# Designing a nanobody against YigI, one substitution at a time

The target is the medium/long-chain acyl-CoA thioesterase YigI from Bacteroidota.

Target sequence: MLDPQISERINASFGRQKLMQFYGATIEHIGKGTITISVPPTDFLLRTSGIFHGGVIAAMADTAGGYAATTLSPEDISFLTIEFKINFLRQAKGEKLIAKATVLKGGATITVVQTDLFTLNNHQETQVATSLITLIKASR

Starting nanobody, numbered sequentially along the chain: QLQLVESGGGLVQAGGSMRLSCAASRNIDQGALGWHRQAPGKQRELVAKIVQDDSWYADSVKGRFTISRDNTKNTVYLQMNSLKVEDTAVYYCAAKEGGYREVYWGQGTQVTVSS

Modelled complex:
């Protein structure tokens, strides 16, 4: 069970992050080692074909990964991404882009997170990307 | 619960100026604040957005509209200059706080630009 103080800290931090706020991003779920965030298909997030830009998908994956790692820290510690790989599996077209991040390993120095991304259509999720993110705790 | 109340709309001639105001019932200085509009028969579109001190504008209004806010009055403004007939719409104030999904909307104010 996630400590409510950790959840509130993450919600406040997410609300201060300009990139996610300009995206119109929303936290759908926070748990221990997990977070789900989403964005609506606002026009500037889409290519002319109506699919989400790959960079938007990547930014959602990276951000969700960082906050998922943060759920494991009782202290207000920053995590820095040192390696990030994403595979785009399908065209990302839908009513919502959803990033679901889960910590795979929360070590003393290294945290590894998997973030899977989905689009939603008619209550059905279709996976559009998968990513693996390696993070370290920021010094100082 | 957060309440948003728009004012300042009305009838204006093309080329004219108008300022819309949106009073919030409490401080939202960390929130994302924006103006949307909906013309007859069209979908609601984001026109301008302000997050802290940074602003974004739709291409159709860039250079003509300015979003600003006064945190001491819990008010966000939309200054509309060089108005065109195609700017005719109901304008809605919107606010989003924190990471939660709830978006608060005002009741809307009509702007009608006559040629």
């Amino acid at each position: 069970m996630l400590d409510p103080q950790i959840s509130e800290r993450i919600n406040a931090s997410f609300g201060r992050q300009k990139l996610m706020q300009f995206y119109g991003a929303t936290i759908e779920h926070i748990g221990k080692g997990t977070i789900t965030i989403s964005v609506p298909p606002t026009d500037f997030l889409l290519r002319t074909s109506g699919i989400f830009h790959g960079g938007v998908i990547a930014a959602m994956a990276d951000t969700a990964g960082g906050y998922a790692a943060t759920t494991l820290s009782p202290e207000d510690i920053s995590f820095l991404t040192i390696e990030f790989k994403i595979n785009f599996l399908r065209q990302a077209k839908g009513e919502k882009l959803i990033a679901k991040a889960t910590v795979l390993k929360g070590g003393a120095t290294i945290t590894v997170v998997q973030t899977d991304l989905f689009t939603l259509n008619n209550h059905q999720e279709t996976q559009v990307a998968t990513s693996l993110i390696t993070l370290i705790k920021a010094s100082r | 619960q957060l309440q948003l109340v728009e004012s300042g709309g009305g009838l204006v001639q093309a080329g004219g100026s108008m300022r819309l105001s949106c009073a919030a019932s409490r401080n939202i200085d960390q929130g994302a604040l924006g103006w949307h509009r909906q013309a007859p028969g069209k979908q609601r579109e984001l026109v301008a957005k302000i997050v802290q001190d940074d602003s974004w504008y739709a291409d159709s209004v860039k250079g003509r509209f300015t979003i600003s806010r006064d945190n001491t009055k819990n008010t966000v403004y939309l200054q509309m200059n060089s108005l065109k007939v195609e700017d005719t719409a109901v304008y809605y104030c919107a606010a989003k706080e924190g990471g939660y999904r709830e978006v608060y909307w005002g009741q809307g104010t009509q702007v009608t630009v006559s040629s």

The structures and binding outcomes here are all predictions, with no experimental measurements behind them.

## 1. Glycine 31 to tyrosine

Carrying glycine 31 to tyrosine, the binder is predicted to hold the target more strongly than the starting design does. Neither residue at this CDR1 position keeps a steady contact with the target. Over in CDR3, Lys96 loses its contact with target Thr26, and Gly99 and Tyr100 lose their backbone hydrogen bonds to target Asn11.

The contacts do not explain the gain, though replacing a flexible glycine may steady the loop. Tyr31 is carried forward.

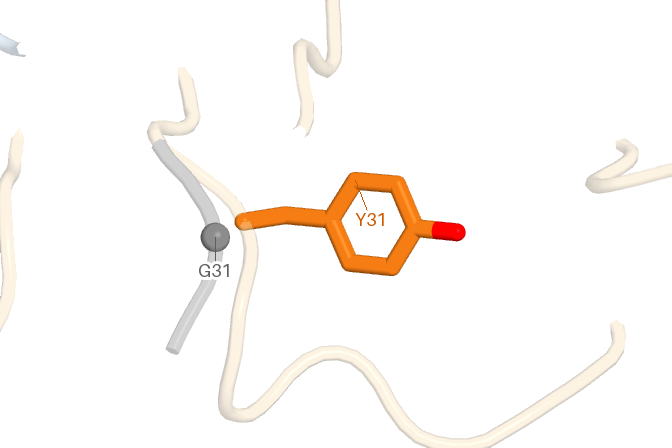
Glycine 31 to tyrosine, with the old side chain in gray and the new one in orange; target residues, blue in these close-ups, are too distant to appear here. The close-ups each come from a single predicted structure, whose polar contacts are dashed; the text follows the consensus of the predictions, so the two can differ.

## 2. Valine 51 to leucine

Introducing valine 51 to leucine sharply decreases predicted affinity compared with the best design so far. Val51, in CDR2, nestles against the target's Lys18, Gln21 and Phe22. With leucine, the binder cannot be placed reliably on the target. Both side chains are hydrophobic, but leucine reaches farther and branches farther from the backbone, which suggests that shape matters here. Val51 stays.

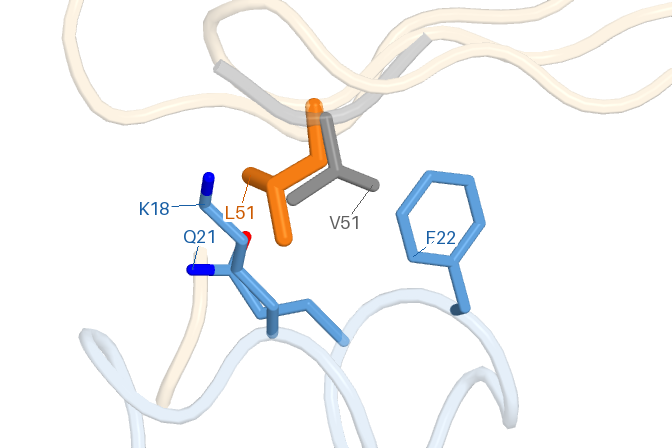
Valine 51 to leucine, overlaid on the earlier design's pose beside target Lys18, Gln21 and Phe22.

## 3. Tryptophan 56 to leucine

The expected effect of tryptophan 56 to leucine is that binding gets weaker. Trp56, in CDR2, rests against the target's Phe22 and Phe44, and leucine still reaches both. Its smaller side chain probably covers these aromatic residues less well than tryptophan's broad, flat ring system does. The binder keeps Trp56.

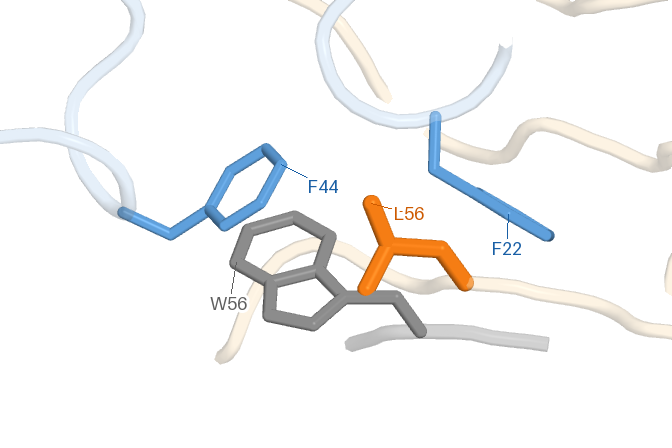
Tryptophan 56 to leucine, with target Phe22 and Phe44.

## 4. Lysine 96 to arginine

With lysine 96 changed to arginine, the modelled interaction is far weaker than that of the best design so far. Lys96, in CDR3, donates a hydrogen bond to the backbone of target Ala25, whereas the arginine candidate has no convincing bound arrangement. Positive charge alone seems insufficient: arginine's wide, flat tip may not fit where lysine's small amino group does. Lys96 remains.

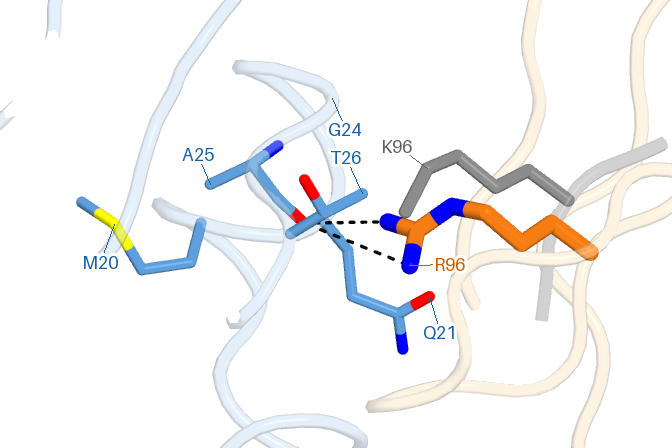
Lysine 96 to arginine, with target Met20, Gln21, Gly24, Ala25 and Thr26.

## 5. Glycine 99 to tryptophan

Changing glycine 99 to tryptophan greatly lowers the computed affinity. The backbone of Gly99, in CDR3, hydrogen-bonds to the backbone of Ile27 in a target strand. After the substitution, the binder's position becomes uncertain. Backbone pairing brings two chains close together, and a bulky ring system plausibly blocks that approach or distorts the loop. Gly99 is retained.

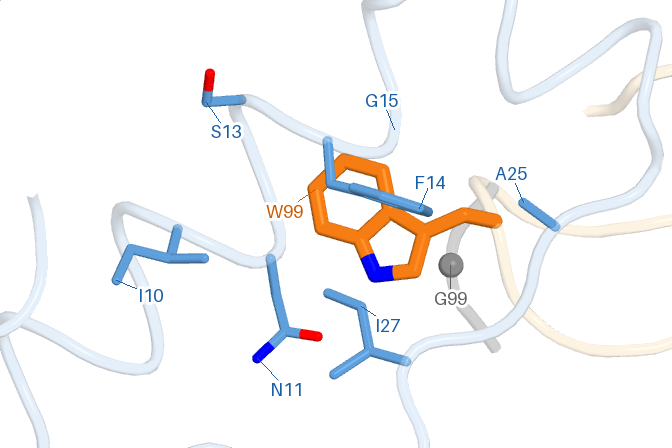
Glycine 99 to tryptophan, laid onto the earlier pose among target residues including Asn11, Phe14, Gly15 and Ile27.

## 6. Tyrosine 100 to aspartate

The predicted result of tyrosine 100 to aspartate is much weaker binding. Tyr100, in CDR3, only grazes the target's Asn11 and Thr26, yet the aspartate candidate yields no dependable complex. Losing such light contacts hardly accounts for so large a drop. The new negative charge may be responsible, since it is costly to shield from water and the target's Glu28 lies near this loop. The substitution is dropped.

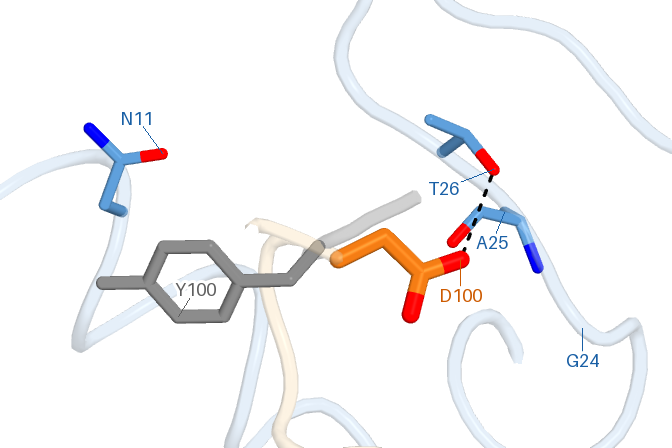
Tyrosine 100 to aspartate, with target Asn11, Gly24, Ala25 and Thr26.

## 7. Aspartate 54 to serine

Carrying aspartate 54 to serine, the binder forms a stronger predicted interaction than the best design so far. Asp54, in CDR2, makes a salt bridge with target Lys18 and leans on target Phe22. Serine keeps the Phe22 contact and hydrogen-bonds to Lys18, while the binder's neighbouring Asp53 takes over the salt bridge.

The target's lysine thus keeps a charged partner and adds a neutral one, which may explain the gain. Ser54 is carried forward with Tyr31.

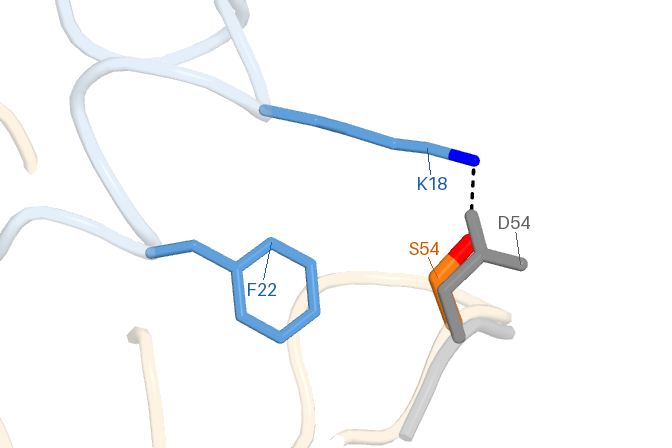
Aspartate 54 to serine, with target Lys18 and Phe22.

## 8. Arginine 101 to lysine

Introducing arginine 101 to lysine leaves predicted affinity about the same. Arg101, in CDR3, forms a salt bridge with target Glu28, while lysine lies against target Thr26 instead. That particular salt bridge appears dispensable, at least when the replacement is also long, flexible and positive. With no clear gain, Arg101 stays.

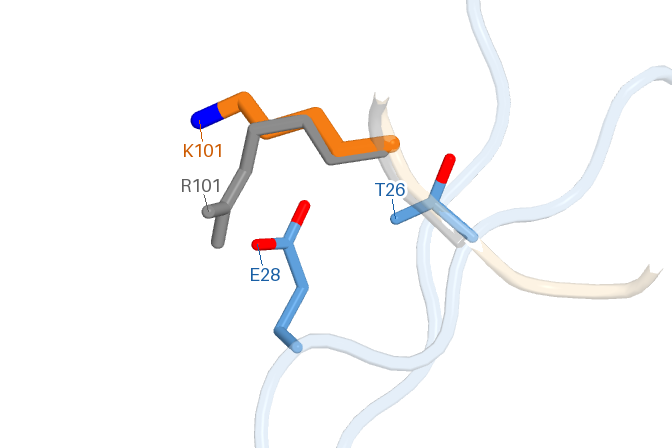
Arginine 101 to lysine, with target Thr26 and Glu28.

## 9. Tryptophan 56 to aspartate

Tryptophan 56 to aspartate is expected to make binding far weaker. The tryptophan lies against the target's Phe22 and Phe44, and with aspartate in its place no reliable binding mode emerges. A short, charged side chain offers these rings little hydrophobic surface, a likely reason why it fares worse than leucine. Trp56 is kept.

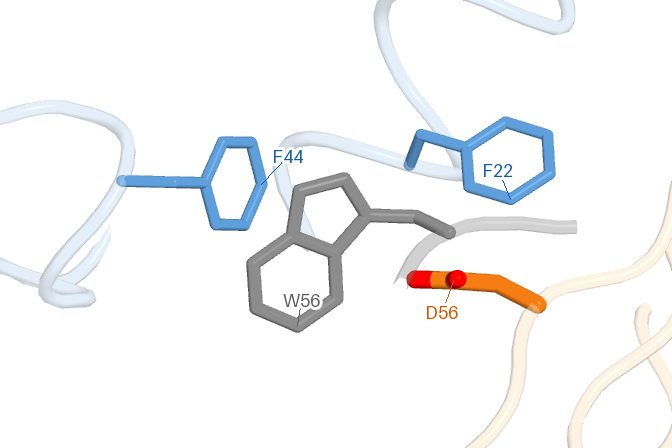
Tryptophan 56 to aspartate, with target Phe22 and Phe44.

## 10. Tryptophan 56 to methionine

With tryptophan 56 changed to methionine, the computed interaction is weaker than that of the best design so far. Like leucine, methionine preserves the contacts with target Phe22 and Phe44. Together, the substitutions here suggest that a hydrophobic side chain is enough to keep the complex in place, while a large aromatic one serves better. The design continues with Trp56.

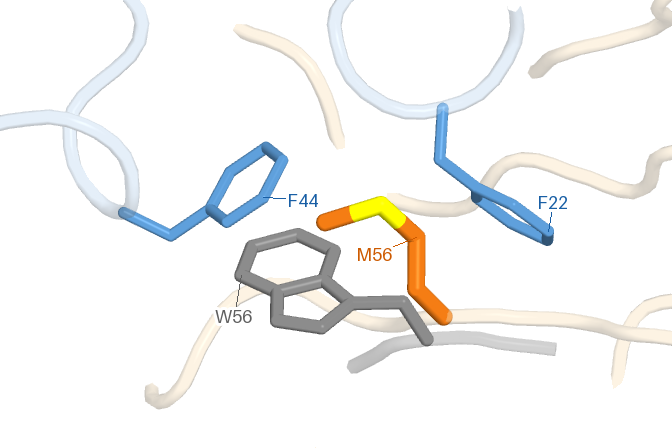
Tryptophan 56 to methionine, with target Phe22 and Phe44.

## 11. Arginine 101 to tyrosine

Changing arginine 101 to tyrosine steeply reduces modelled affinity. Tyrosine cannot replace the salt bridge to target Glu28, and the candidate has no well-defined placement. Because lysine gives up the same bridge at no clear cost, the trouble more probably lies in losing the positive charge or in fitting a rigid ring beside the target strand. Arg101 remains.

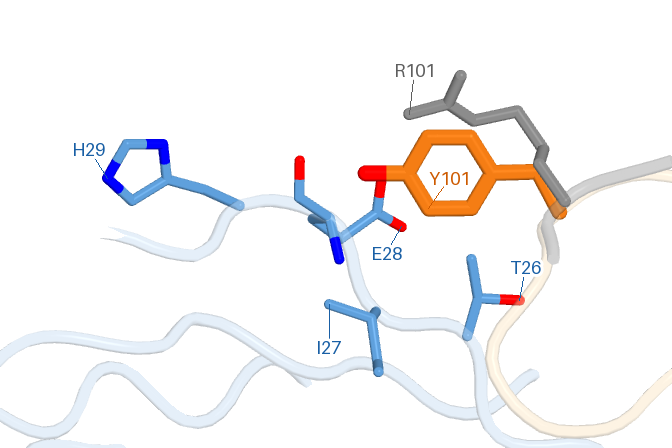
Arginine 101 to tyrosine, overlaid on the earlier pose beside target Thr26, Ile27, Glu28 and His29.

## 12. Alanine 32 to valine

The predicted effect of alanine 32 to valine is that binding gets much weaker. Ala32, in CDR1, just brushes target Gln21, but with valine the bound arrangement is in doubt. A light contact does not guarantee spare room, and the extra methyl groups may crowd either the target or the binder's own loops. Ala32 is retained.

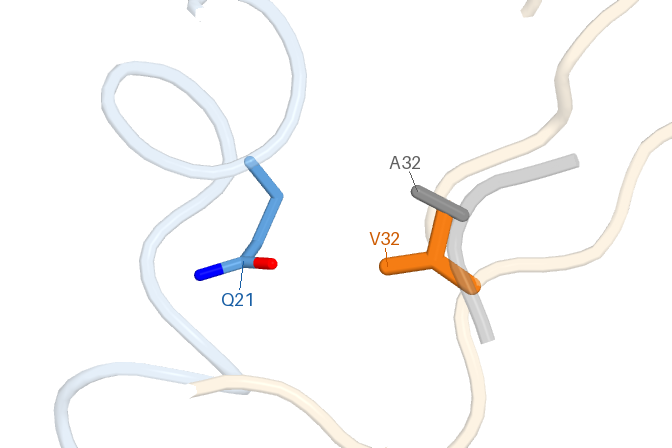
Alanine 32 to valine, with target Gln21.

## 13. Valine 51 to proline

Carrying valine 51 to proline, the binder is predicted to interact far more weakly than the best design so far. Valine's fit against target Lys18, Gln21 and Phe22 gives way to a complex that cannot be modelled with confidence. Proline restricts the backbone and removes its amide hydrogen, so it may deform CDR2 despite being close to valine in size. Val51 stays.

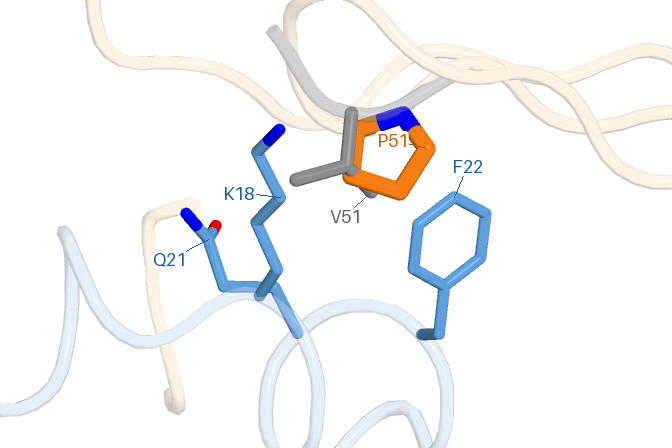
Valine 51 to proline, laid onto the earlier pose with target Lys18, Gln21 and Phe22.

## 14. Tyrosine 100 to lysine

Introducing tyrosine 100 to lysine increases predicted affinity. In the best design so far, Tyr100 sits against target Asn11, whereas lysine only skims Asn11 and Thr26. Elsewhere, the binder's Gln52 gains a hydrogen bond to target Gln21, and Trp56 loses contact with target Phe22.

Lysine's own contacts do not explain the improvement. Taken with the aspartate result, it suggests that positive charge suits this position, perhaps through longer-range attraction to target Glu28. Lys100 is carried forward with Tyr31 and Ser54.

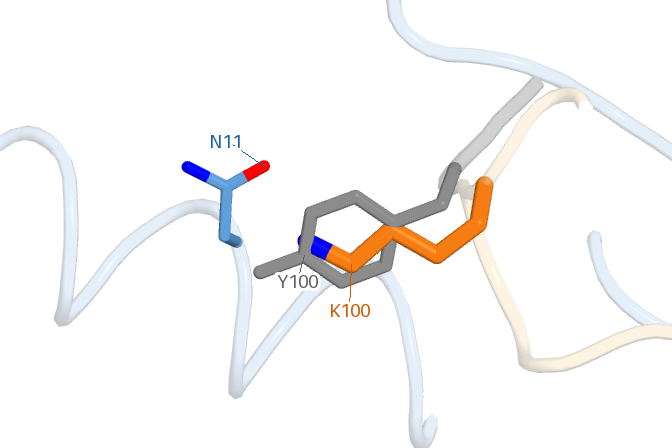
Tyrosine 100 to lysine, with target Asn11.

## 15. Lysine 96 to proline

The expected consequence of lysine 96 to proline is far weaker binding. Lys96 now lies against target Gly24 and hydrogen-bonds to target Thr26, while the proline candidate finds no trustworthy fit. Proline has neither the reach nor the donor group for that bond, and it may also bend the base of CDR3. Lys96 is kept.

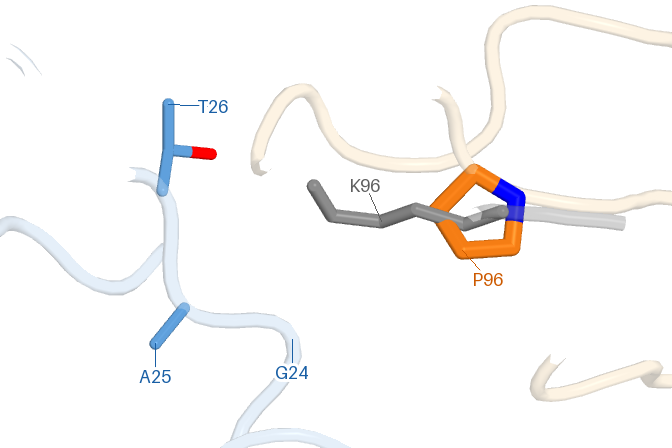
Lysine 96 to proline, overlaid on the earlier pose with target Gly24, Ala25 and Thr26.

## 16. Aspartate 29 to glutamate

With aspartate 29 changed to glutamate, the modelled interaction roughly matches that of the best design so far. Neither side chain at this CDR1 position makes lasting contact with the target. Lengthening it while keeping its charge presumably changes little at the interface. Asp29 remains.

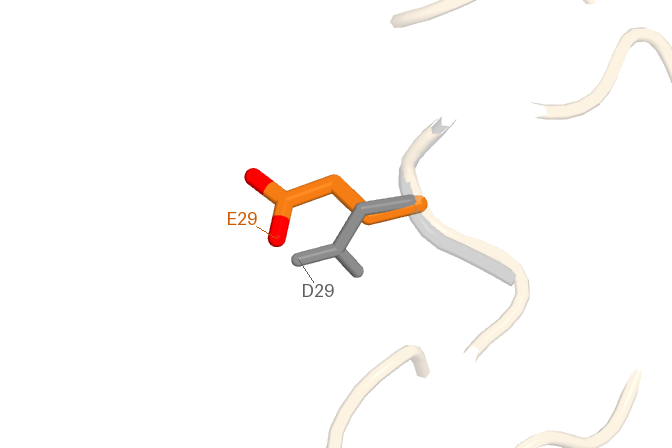
Aspartate 29 to glutamate, with no target residue near enough to draw.

## 17. Glutamine 52 to phenylalanine

Changing glutamine 52 to phenylalanine decreases computed affinity. Gln52, in CDR2, hydrogen-bonds to target Gln21 and to the backbone of target Arg16, and rests against target Lys18. Phenylalanine touches Arg16 and Lys18, but its ring can make neither hydrogen bond. Nonpolar contact apparently does not repay that loss, and Gln52 stays.

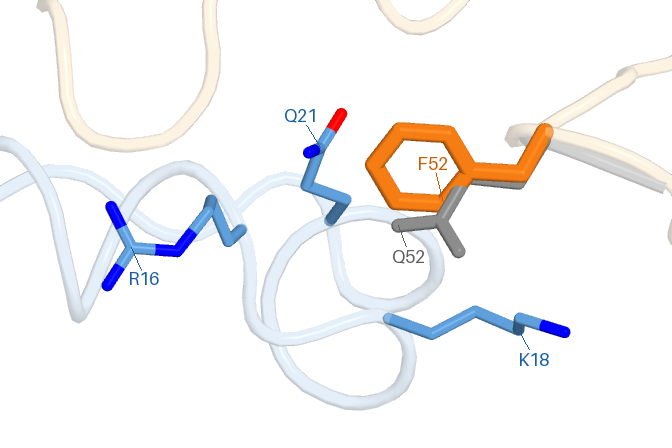
Glutamine 52 to phenylalanine, with target Arg16, Lys18 and Gln21.

## The best design overall

Candidate 14 comes out on top, combining glycine 31 to tyrosine, aspartate 54 to serine and tyrosine 100 to lysine. It is predicted to bind far better than the starting design, though confidence in its modelled interface is moderate.

Final sequence: QLQLVESGGGLVQAGGSMRLSCAASRNIDQYALGWHRQAPGKQRELVAKIVQDSSWYADSVKGRFTISRDNTKNTVYLQMNSLKVEDTAVYYCAAKEGGKREVYWGQGTQVTVSS

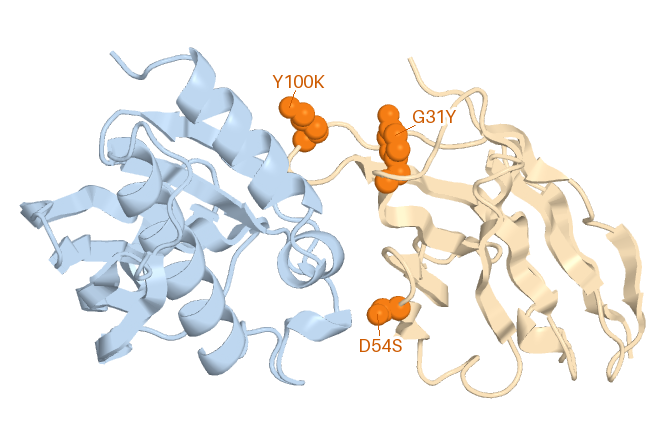
The whole final complex, with the target in pale blue, the binder in pale orange and the side chains that differ from the start as orange spheres.

## What YigI wants from a binder

CDR2 carries the contacts with the target's helical patch of Arg16, Lys18, Gln21 and Phe22. Here the predictions favor a compact valine at binder position 51, a hydrogen-bonding glutamine at 52 and a small, neutral serine at 54, with Asp53 supplying the salt bridge to target Lys18. Position 56 does best with tryptophan, which meets target Phe44 in the final model. The binder's Lys49 hydrogen-bonds to the backbone of target Gln21 and Phe22, though no candidate tests it.

CDR3 engages the target from Gly24 to Glu28. The predictions favor lysine at binder position 96, glycine at 99 for backbone pairing with target Ile27, and flexible, positive side chains at 100 and 101. In CDR1, they prefer a small alanine at 32 and tyrosine over glycine at 31, although Tyr31 has no steady target contact.

The largest predicted losses mark what to avoid: extra bulk at 32, 51, 96 or 99, proline at 51 or 96, negative charge at 56 or 100, and tyrosine at 101. Smaller hydrophobic side chains at 56 and phenylalanine at 52 cost less, but are also disfavored.